Biochemist: The target is a bacterial DUF3343 domain-containing protein: MESNVLYLFKNTRAVILAQKSIIKLNLKCLIIPVPRTISSECGMCIETKKSNEELIDKTLDELGIYYHKK

The starting nanobody is: QVQLVESGGGSVQPGGSLRLSCVVSGYTSGINSIGWFRQVPGKGLEWVSGIGVVSDYTYYADSVKGRFTISQDNAKNTVYLQMNSLKPEDTAMYYCAALVVDYEEDTQYWYWGKGTQVTVSS

The predicted pose of the binder on its target:
């Protein structure tokens, strides 16, 4: 079954840069508010399909963008 | 600059259905996604569902998965939320919201509608 993965970032700039790079890979994702079950603070994260994880990880690592996955 | 107008709210018995509409107008360049927050009295806002306007990627909160369906009709600049199998806990003010991203300034903004009430009760 295909599942989702969340990418969490330290600030808005990182979310936006990450989304831009994911779009350039022709992968689908969505910027969403961080779920309250993960954090009580306001913030944004990126949801995408788990099948995209390997390519996204490689790309973010190459760009020097720090992230956490859930 | 972006205007969002919700419709389709109302009262329904448990197990019923409603379809919310959100008509988007004004300067729509830069809209990343459109979706729905809801506000239950005594609780915070919940991002219920959203759709990427270019990608068609859909998001659903766990509380509504399998019951709600988001869709868009680009020809009508409208986003729909089909709400099936409604429960009393779905009672809330539902707000259409659009996320706009400015890639030059690395900023994001939400534009909000005025909301439409959904009430699920016997």
């Amino acid at each position: 079954m295909e599942s989702n993965v969340l990418y969490l970032f330290k600030n808005t700039r990182a979310v936006i840069l990450a989304q831009k790079s994911i779009i350039k890979l022709n992968l689908k994702c969505l910027i969403i508010p961080v779920p309250r079950t993960i954090s009580s603070e306001c913030g944004m994260c990126i949801e995408t399909k788990k099948s995209n994880e390997e390519l996204i990880d490689k790309t973010l690592d190459e760009l020097g963008i720090y992230y956490h996955k859930k | 600059q972006v205007q969002l107008v919700e419709s389709g709210g109302g009262s329904v018995q448990p197990g019923g259905s409603l379809r919310l509409s959100c008509v988007v107008s004004g300067y729509t360049s830069g809209i990343n996604s459109i979706g729905w927050f809801r506000q239950v009295p005594g609780k915070g806002l919940e991002w219920v569902s959203g759709i990427g306007v270019v990608s068609d990627y859909t998001y659903y909160a766990d509380s509504v998965k399998g019951r709600f369906t988001i869709s868009q009709d680009n020809a009508k600049n409208t986003v729909y939320l089909q709400m099936n199998s409604l429960k009393p806990e779905d009672t809330a003010m539902y707000y259409c919201a659009a996320l706009v991203v400015d890639y030059e300034e690395d900023t994001q903004y939400w534009y909000w509608g005025k909301g439409t009430q959904v009430t699920v009760s016997s």

Structural biologist: All structures and binding changes here are computed predictions, not laboratory measurements.

Biochemist: Numbering each chain sequentially, what happens with I to F at position 51 and Y to F at position 59, in the binder's CDR2?

Structural biologist: The pair is predicted to diminish binding. Position 51 still only grazes target L30, and F59, lacking tyrosine's hydroxyl, still lies against target I32 and E47. Nearby contacts shift: binder S55 stops packing against target K28, while binder D56 gains a salt bridge to it. These contacts don't clearly explain the decline. The starting design remains the current lead.

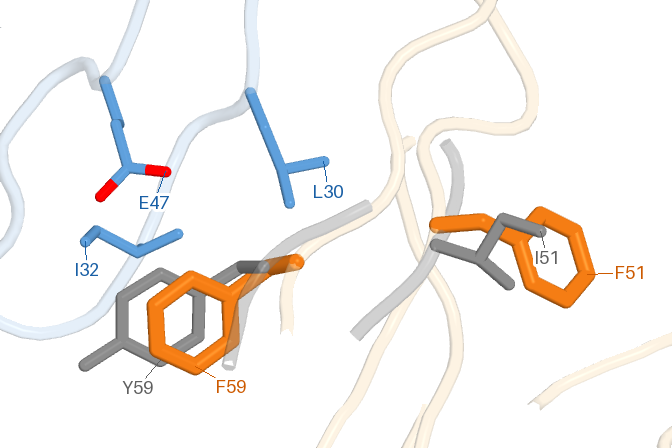
I to F at position 51 and Y to F at position 59, with old side chains gray, new ones orange, and target L30, I32 and E47 blue. Each close-up shows one of several predicted models, with close polar atoms joined by dashes; a bond that most other predictions lack is treated as absent in the text.

Biochemist: What about N to I at position 32, in CDR1, with Y to H at position 57, in CDR2?

Structural biologist: That variant is expected to be a much weaker binder, and it has no reliable placement. In the current lead, N32 hydrogen-bonds to target Q19, while Y57 lies across target K28 to L30 and E47 to K49, hydrogen-bonding to N4 and E47. Isoleucine's side chain cannot hydrogen-bond and histidine covers less surface, so either could be responsible.

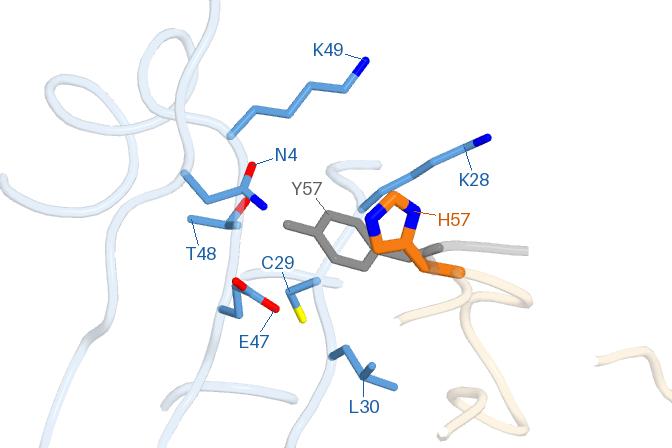
Y to H at position 57, with target N4, K28, L30 and E47.

Biochemist: And G to L at position 50 with I to N at position 51?

Structural biologist: They are predicted to destabilize the complex severely. Both original CDR2 residues only brush target L30, and the new arrangement is uncertain. Leucine may crowd the space glycine leaves, or polar asparagine may disturb the nanobody's own packing.

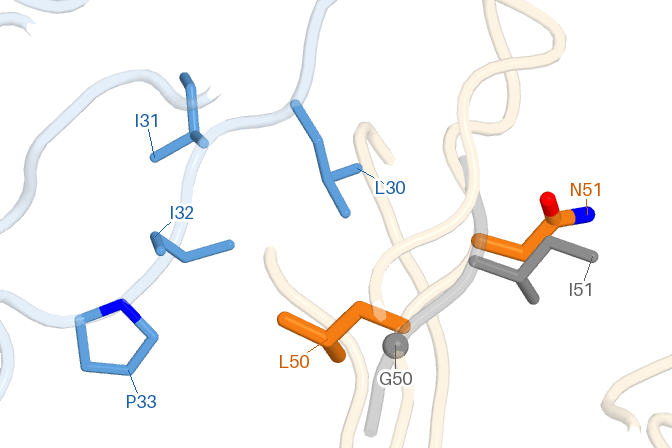
G to L at position 50 and I to N at position 51, beside target L30 to P33.

Biochemist: How do S to T at position 55 and Y to W at position 57 fare?

Structural biologist: Binding is predicted to diminish sharply, with no dependable pose. Binder S55 originally rests against target K28 and makes a backbone hydrogen bond to it. Threonine adds a branch there, while tryptophan enlarges the ring at 57 and lacks its hydroxyl. Either might fit poorly.

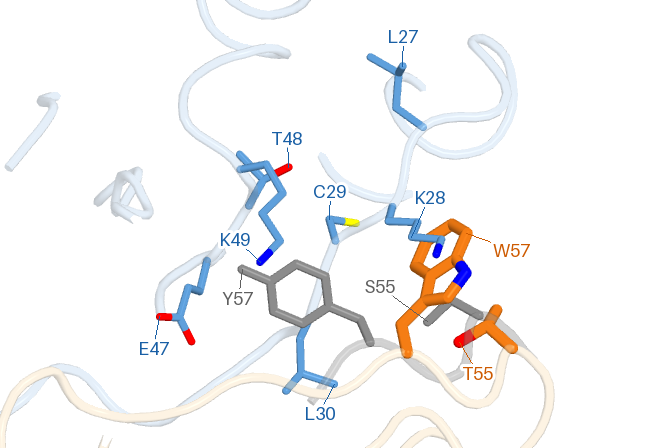
S to T at position 55 and Y to W at position 57, near target K28, L30 and E47.

Biochemist: What of S to L at position 33, in CDR1, and T to I at position 58, in CDR2?

Structural biologist: A far weaker binder is expected, with no trustworthy pose. The serine only skims target L30 and I31, and the threonine target E47, so lost contacts explain little. Larger hydrophobic side chains may not fit here.

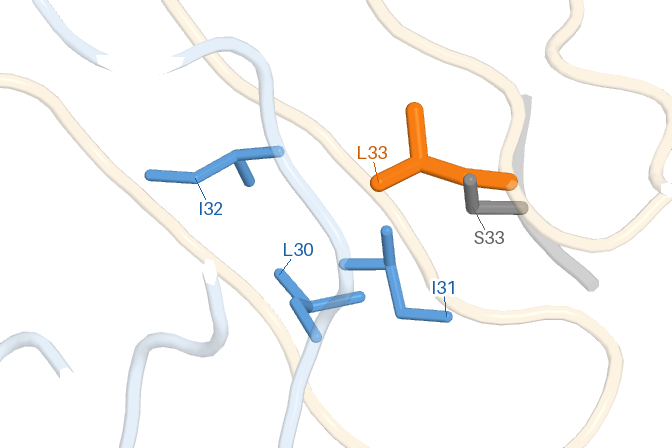
S to L at position 33, beside target L30, I31 and I32.

Biochemist: In CDR3, what follows from Y to W at position 103 and D to M at position 106?

Structural biologist: Together they are predicted to destabilize the complex. Both spread further along the target helix, W103 over I16, Q19, K20 and I23, and M106 over R13, I16 and L17. However, the tyrosine's hydrogen bond to target Q19 and the aspartate's salt bridge to target R13 disappear. The extra packing apparently fails to compensate.

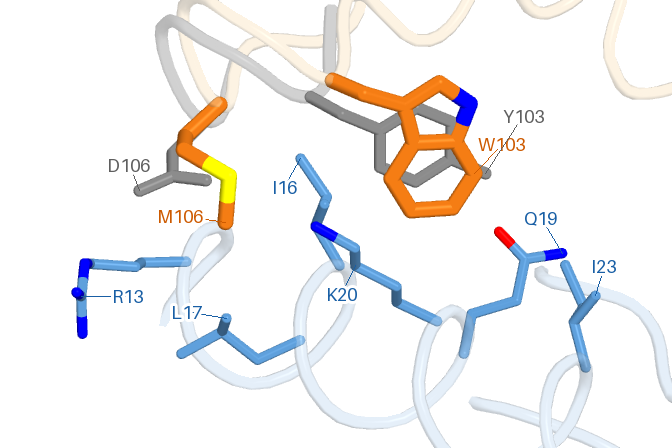
Y to W at position 103 and D to M at position 106, with target R13, I16 and Q19.

Biochemist: Suppose it is Y to L at position 103 and D to N at position 106?

Structural biologist: This is expected to be a much weaker binder, and its position on the target is unresolved. Leucine cannot supply the hydrogen bond to target Q19, and neutral asparagine cannot form the salt bridge to target R13, perhaps with little packing gained in return.

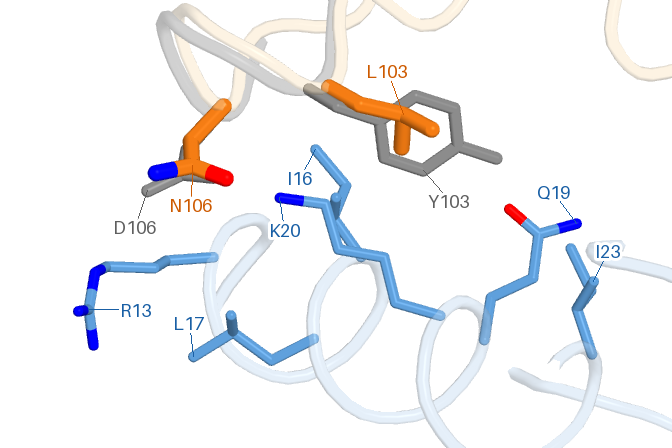
Y to L at position 103 and D to N at position 106, with target R13, I16 and Q19.

Biochemist: What about G to I at position 52, in CDR2, plus V to M at position 101, in CDR3?

Structural biologist: They are predicted to diminish binding greatly, leaving no credible pose. Binder G52 sits just within reach of target L30, and binder V101 rests on target I16. Both substitutions add bulk, so crowding is plausible.

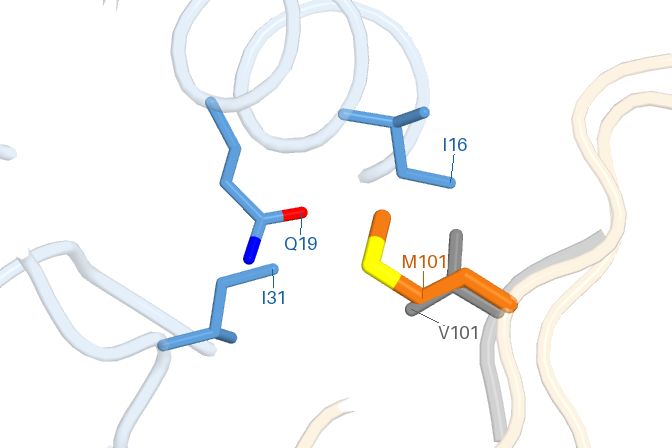
V to M at position 101, overlaid on the current lead's pose, with target I16, Q19 and I31.

Biochemist: And Y to W at position 57 with Y to H at position 59?

Structural biologist: The prediction is a strongly destabilized complex, too uncertain to show new contacts. Both tyrosines originally touch target E47, and Y59 also covers target I32. Aromatic character alone seems insufficient against these strands.

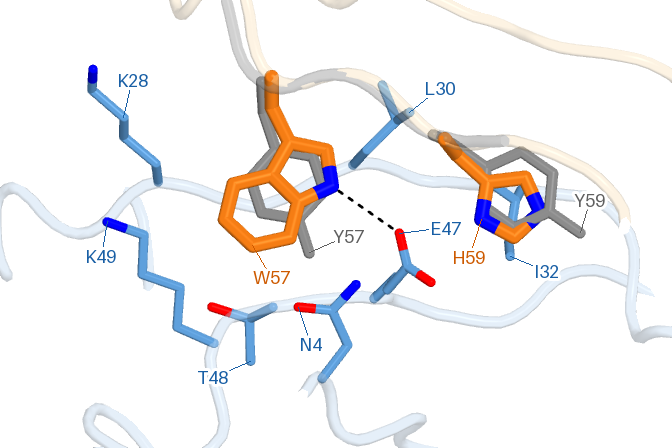
Y to W at position 57 and Y to H at position 59, with target L30, I32 and E47.

Biochemist: How about S to D at position 55 and D to F at position 106?

Structural biologist: This pair is predicted to boost binding, and the variant becomes the current lead. Binder D55 keeps the contacts with target K28 and adds a hydrogen bond to the backbone of target C29. Binder F106 gives up the salt bridge but lies against target R13, I16 and L17. A ring plausibly suits that hydrophobic patch, though either substitution could account for the gain.

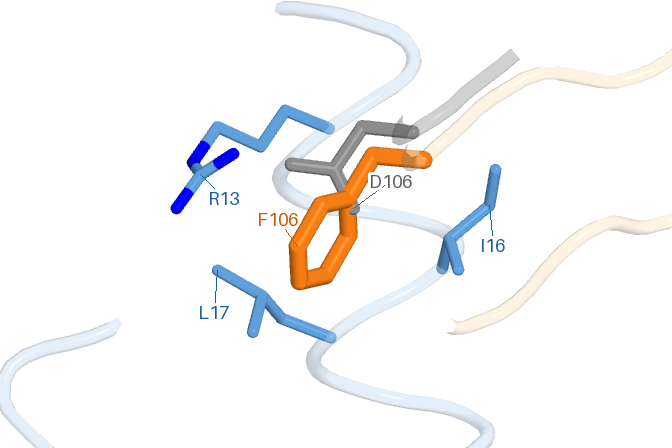
D to F at position 106, with target R13, I16 and L17.

Biochemist: From there, what do Y to E at position 57 and Y to L at position 103 do?

Structural biologist: They are predicted to destabilize the complex drastically, and no clear pose emerges. Glutamate replaces a broad ring with a negative charge near target E47, possibly repelling it. Leucine removes the ring lying on target I16 and K20, along with its hydrogen bond to Q19.

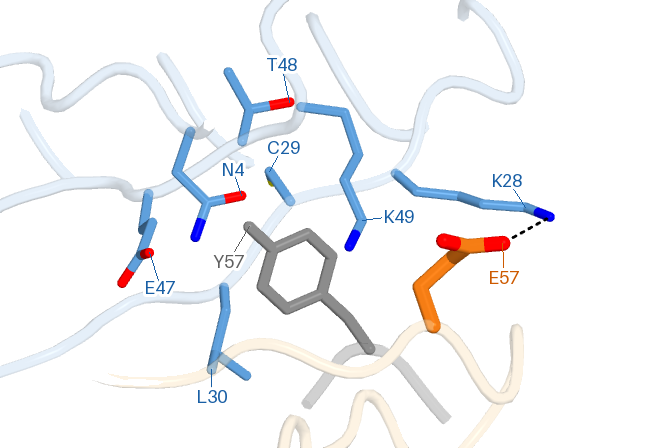
Y to E at position 57, with target K28, L30, E47 and K49.

Biochemist: What about D to T at position 55 and Y to H at position 103?

Structural biologist: The variant is expected to be a far weaker binder. Threonine keeps the contacts with target K28 but loses the bond to target C29, while histidine preserves tyrosine's contacts with target I16, Q19 and K20. So small a change doesn't readily explain so large a drop.

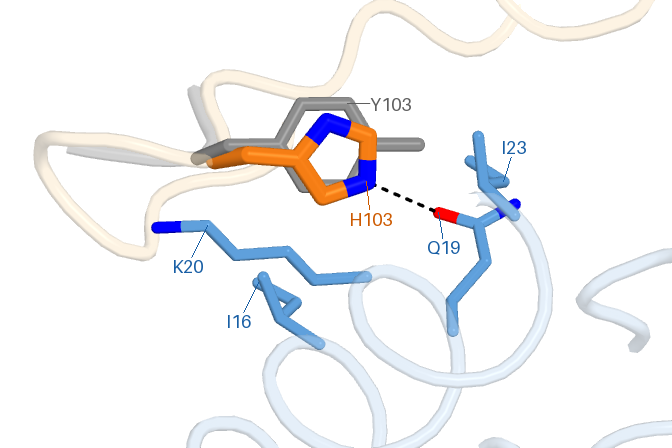
Y to H at position 103, with target I16, Q19 and K20.

Biochemist: And E to D at position 104 with Q to M at position 108, both in CDR3?

Structural biologist: These are predicted to stabilize the complex, and both join the current lead. Position 104 has no consistent target contact before or after. Where glutamine rested on target T12, flexible, nonpolar methionine also reaches V15, I16, I31 and M44, spanning helix and strands. Binder L99 now touches target M44 too. The methionine is the likelier contributor, but no variant isolates it.

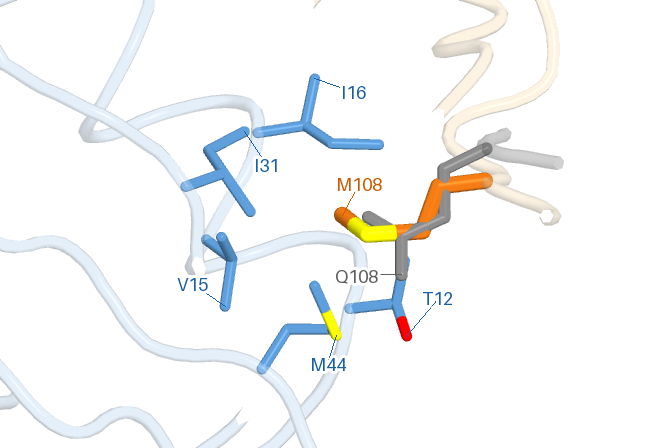
Q to M at position 108, with target T12, V15, I16, I31 and M44.

Biochemist: What comes of L to P at position 99 and F to Y at position 106?

Structural biologist: Binding is predicted to diminish steeply. Tyrosine keeps the contacts with target R13, I16 and L17, but proline loses leucine's hold on target I31 and M44. Binder M108 also loses target V15, and binder W110 loses target P33, suggesting that proline's constrained backbone distorts CDR3.

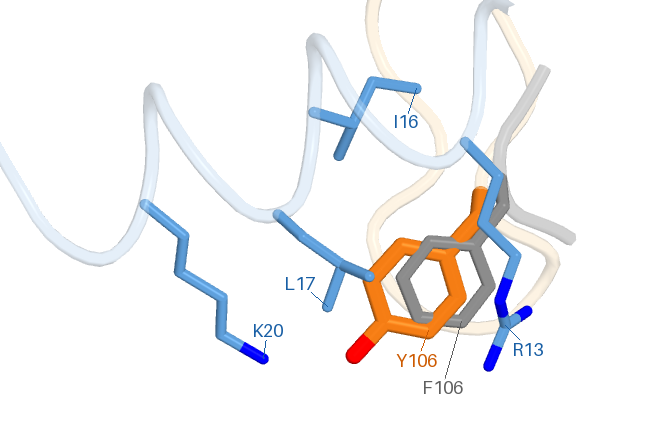
F to Y at position 106, with target R13, I16, L17 and K20.

Biochemist: What about Y to F at position 59 with F to Y at position 106?

Structural biologist: This variant is expected to be a stronger binder and becomes the current lead. Binder F59 adds target N4 to its contacts with I32 and E47, while Y106 covers the same helical patch. Binder Y57 gains a hydrogen bond to target K49's backbone, and binder D55 loses its bond to target C29. Both substitutions appeared earlier in unfavorable pairs, which casts suspicion on their partners, F51 and P99, although the surrounding sequence also differs.

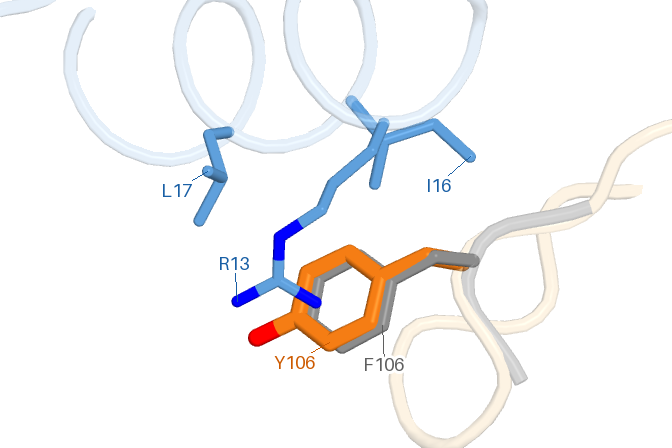
F to Y at position 106, with target R13, I16 and L17.

Biochemist: And V to Q at position 101 with Y to K at position 106?

Structural biologist: They are predicted to destabilize the complex greatly. Glutamine still rests on target I16, but lysine only grazes target T12 and I16, giving up the ring's packing. Binder Y103 also slips off target I16. Lysine's positive charge may be unwelcome near target R13.

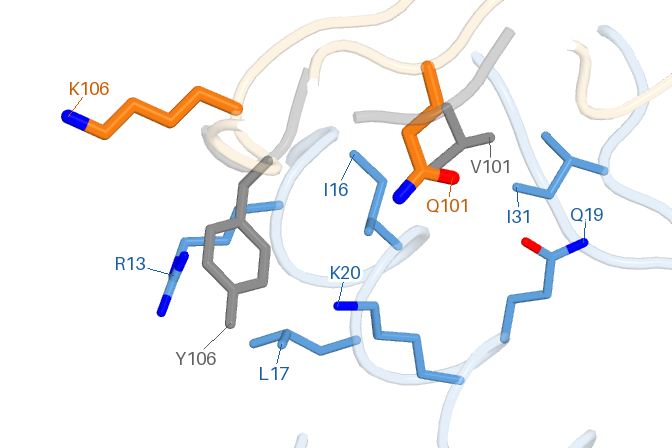
V to Q at position 101 and Y to K at position 106, with target R13, I16 and L17.

Biochemist: Which design comes out best overall?

Structural biologist: The one carrying D55, F59, D104, Y106 and M108, which is expected to be a much stronger binder than the starting nanobody and has a confidently modelled interface: QVQLVESGGGSVQPGGSLRLSCVVSGYTSGINSIGWFRQVPGKGLEWVSGIGVVDDYTFYADSVKGRFTISQDNAKNTVYLQMNSLKPEDTAMYYCAALVVDYDEYTMYWYWGKGTQVTVSS

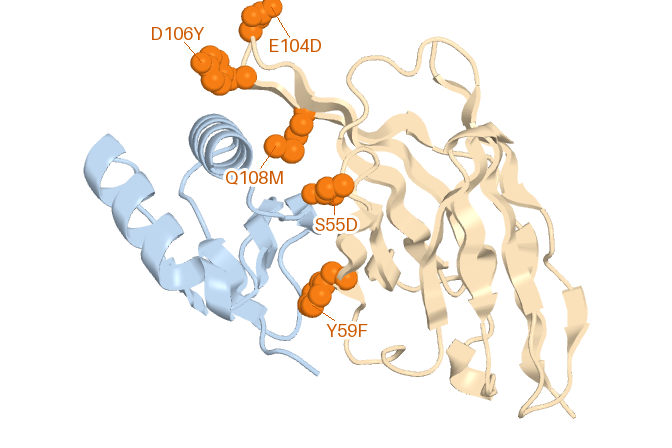
The final complex, with the target pale blue, the binder pale orange and side chains that differ from the start as orange spheres.

Biochemist: So what does this target want from a binder?

Structural biologist: The predictions favor broad aromatic and hydrophobic packing with a few hydrogen bonds. Along the target strands, that means tyrosine at binder position 57, bonding to target E47 and K49, and a phenyl ring at 59, with aspartate at 55 beside target K28. Binder F37, W47 and W110 surround target P33.

Along the target helix, they favor compact valine at binder position 101, tyrosine at 103 bonding to target Q19, and phenylalanine or tyrosine at 106, where the salt bridge appears dispensable. Nonpolar binder L99 and M108 cover target I31 and M44.

Because the substitutions come in pairs, individual blame is uncertain. Still, the predictions disfavor replacing binder Y57, Y103 or I51, adding bulk at 33, 50 or 52, and placing proline at 99 or lysine at 106.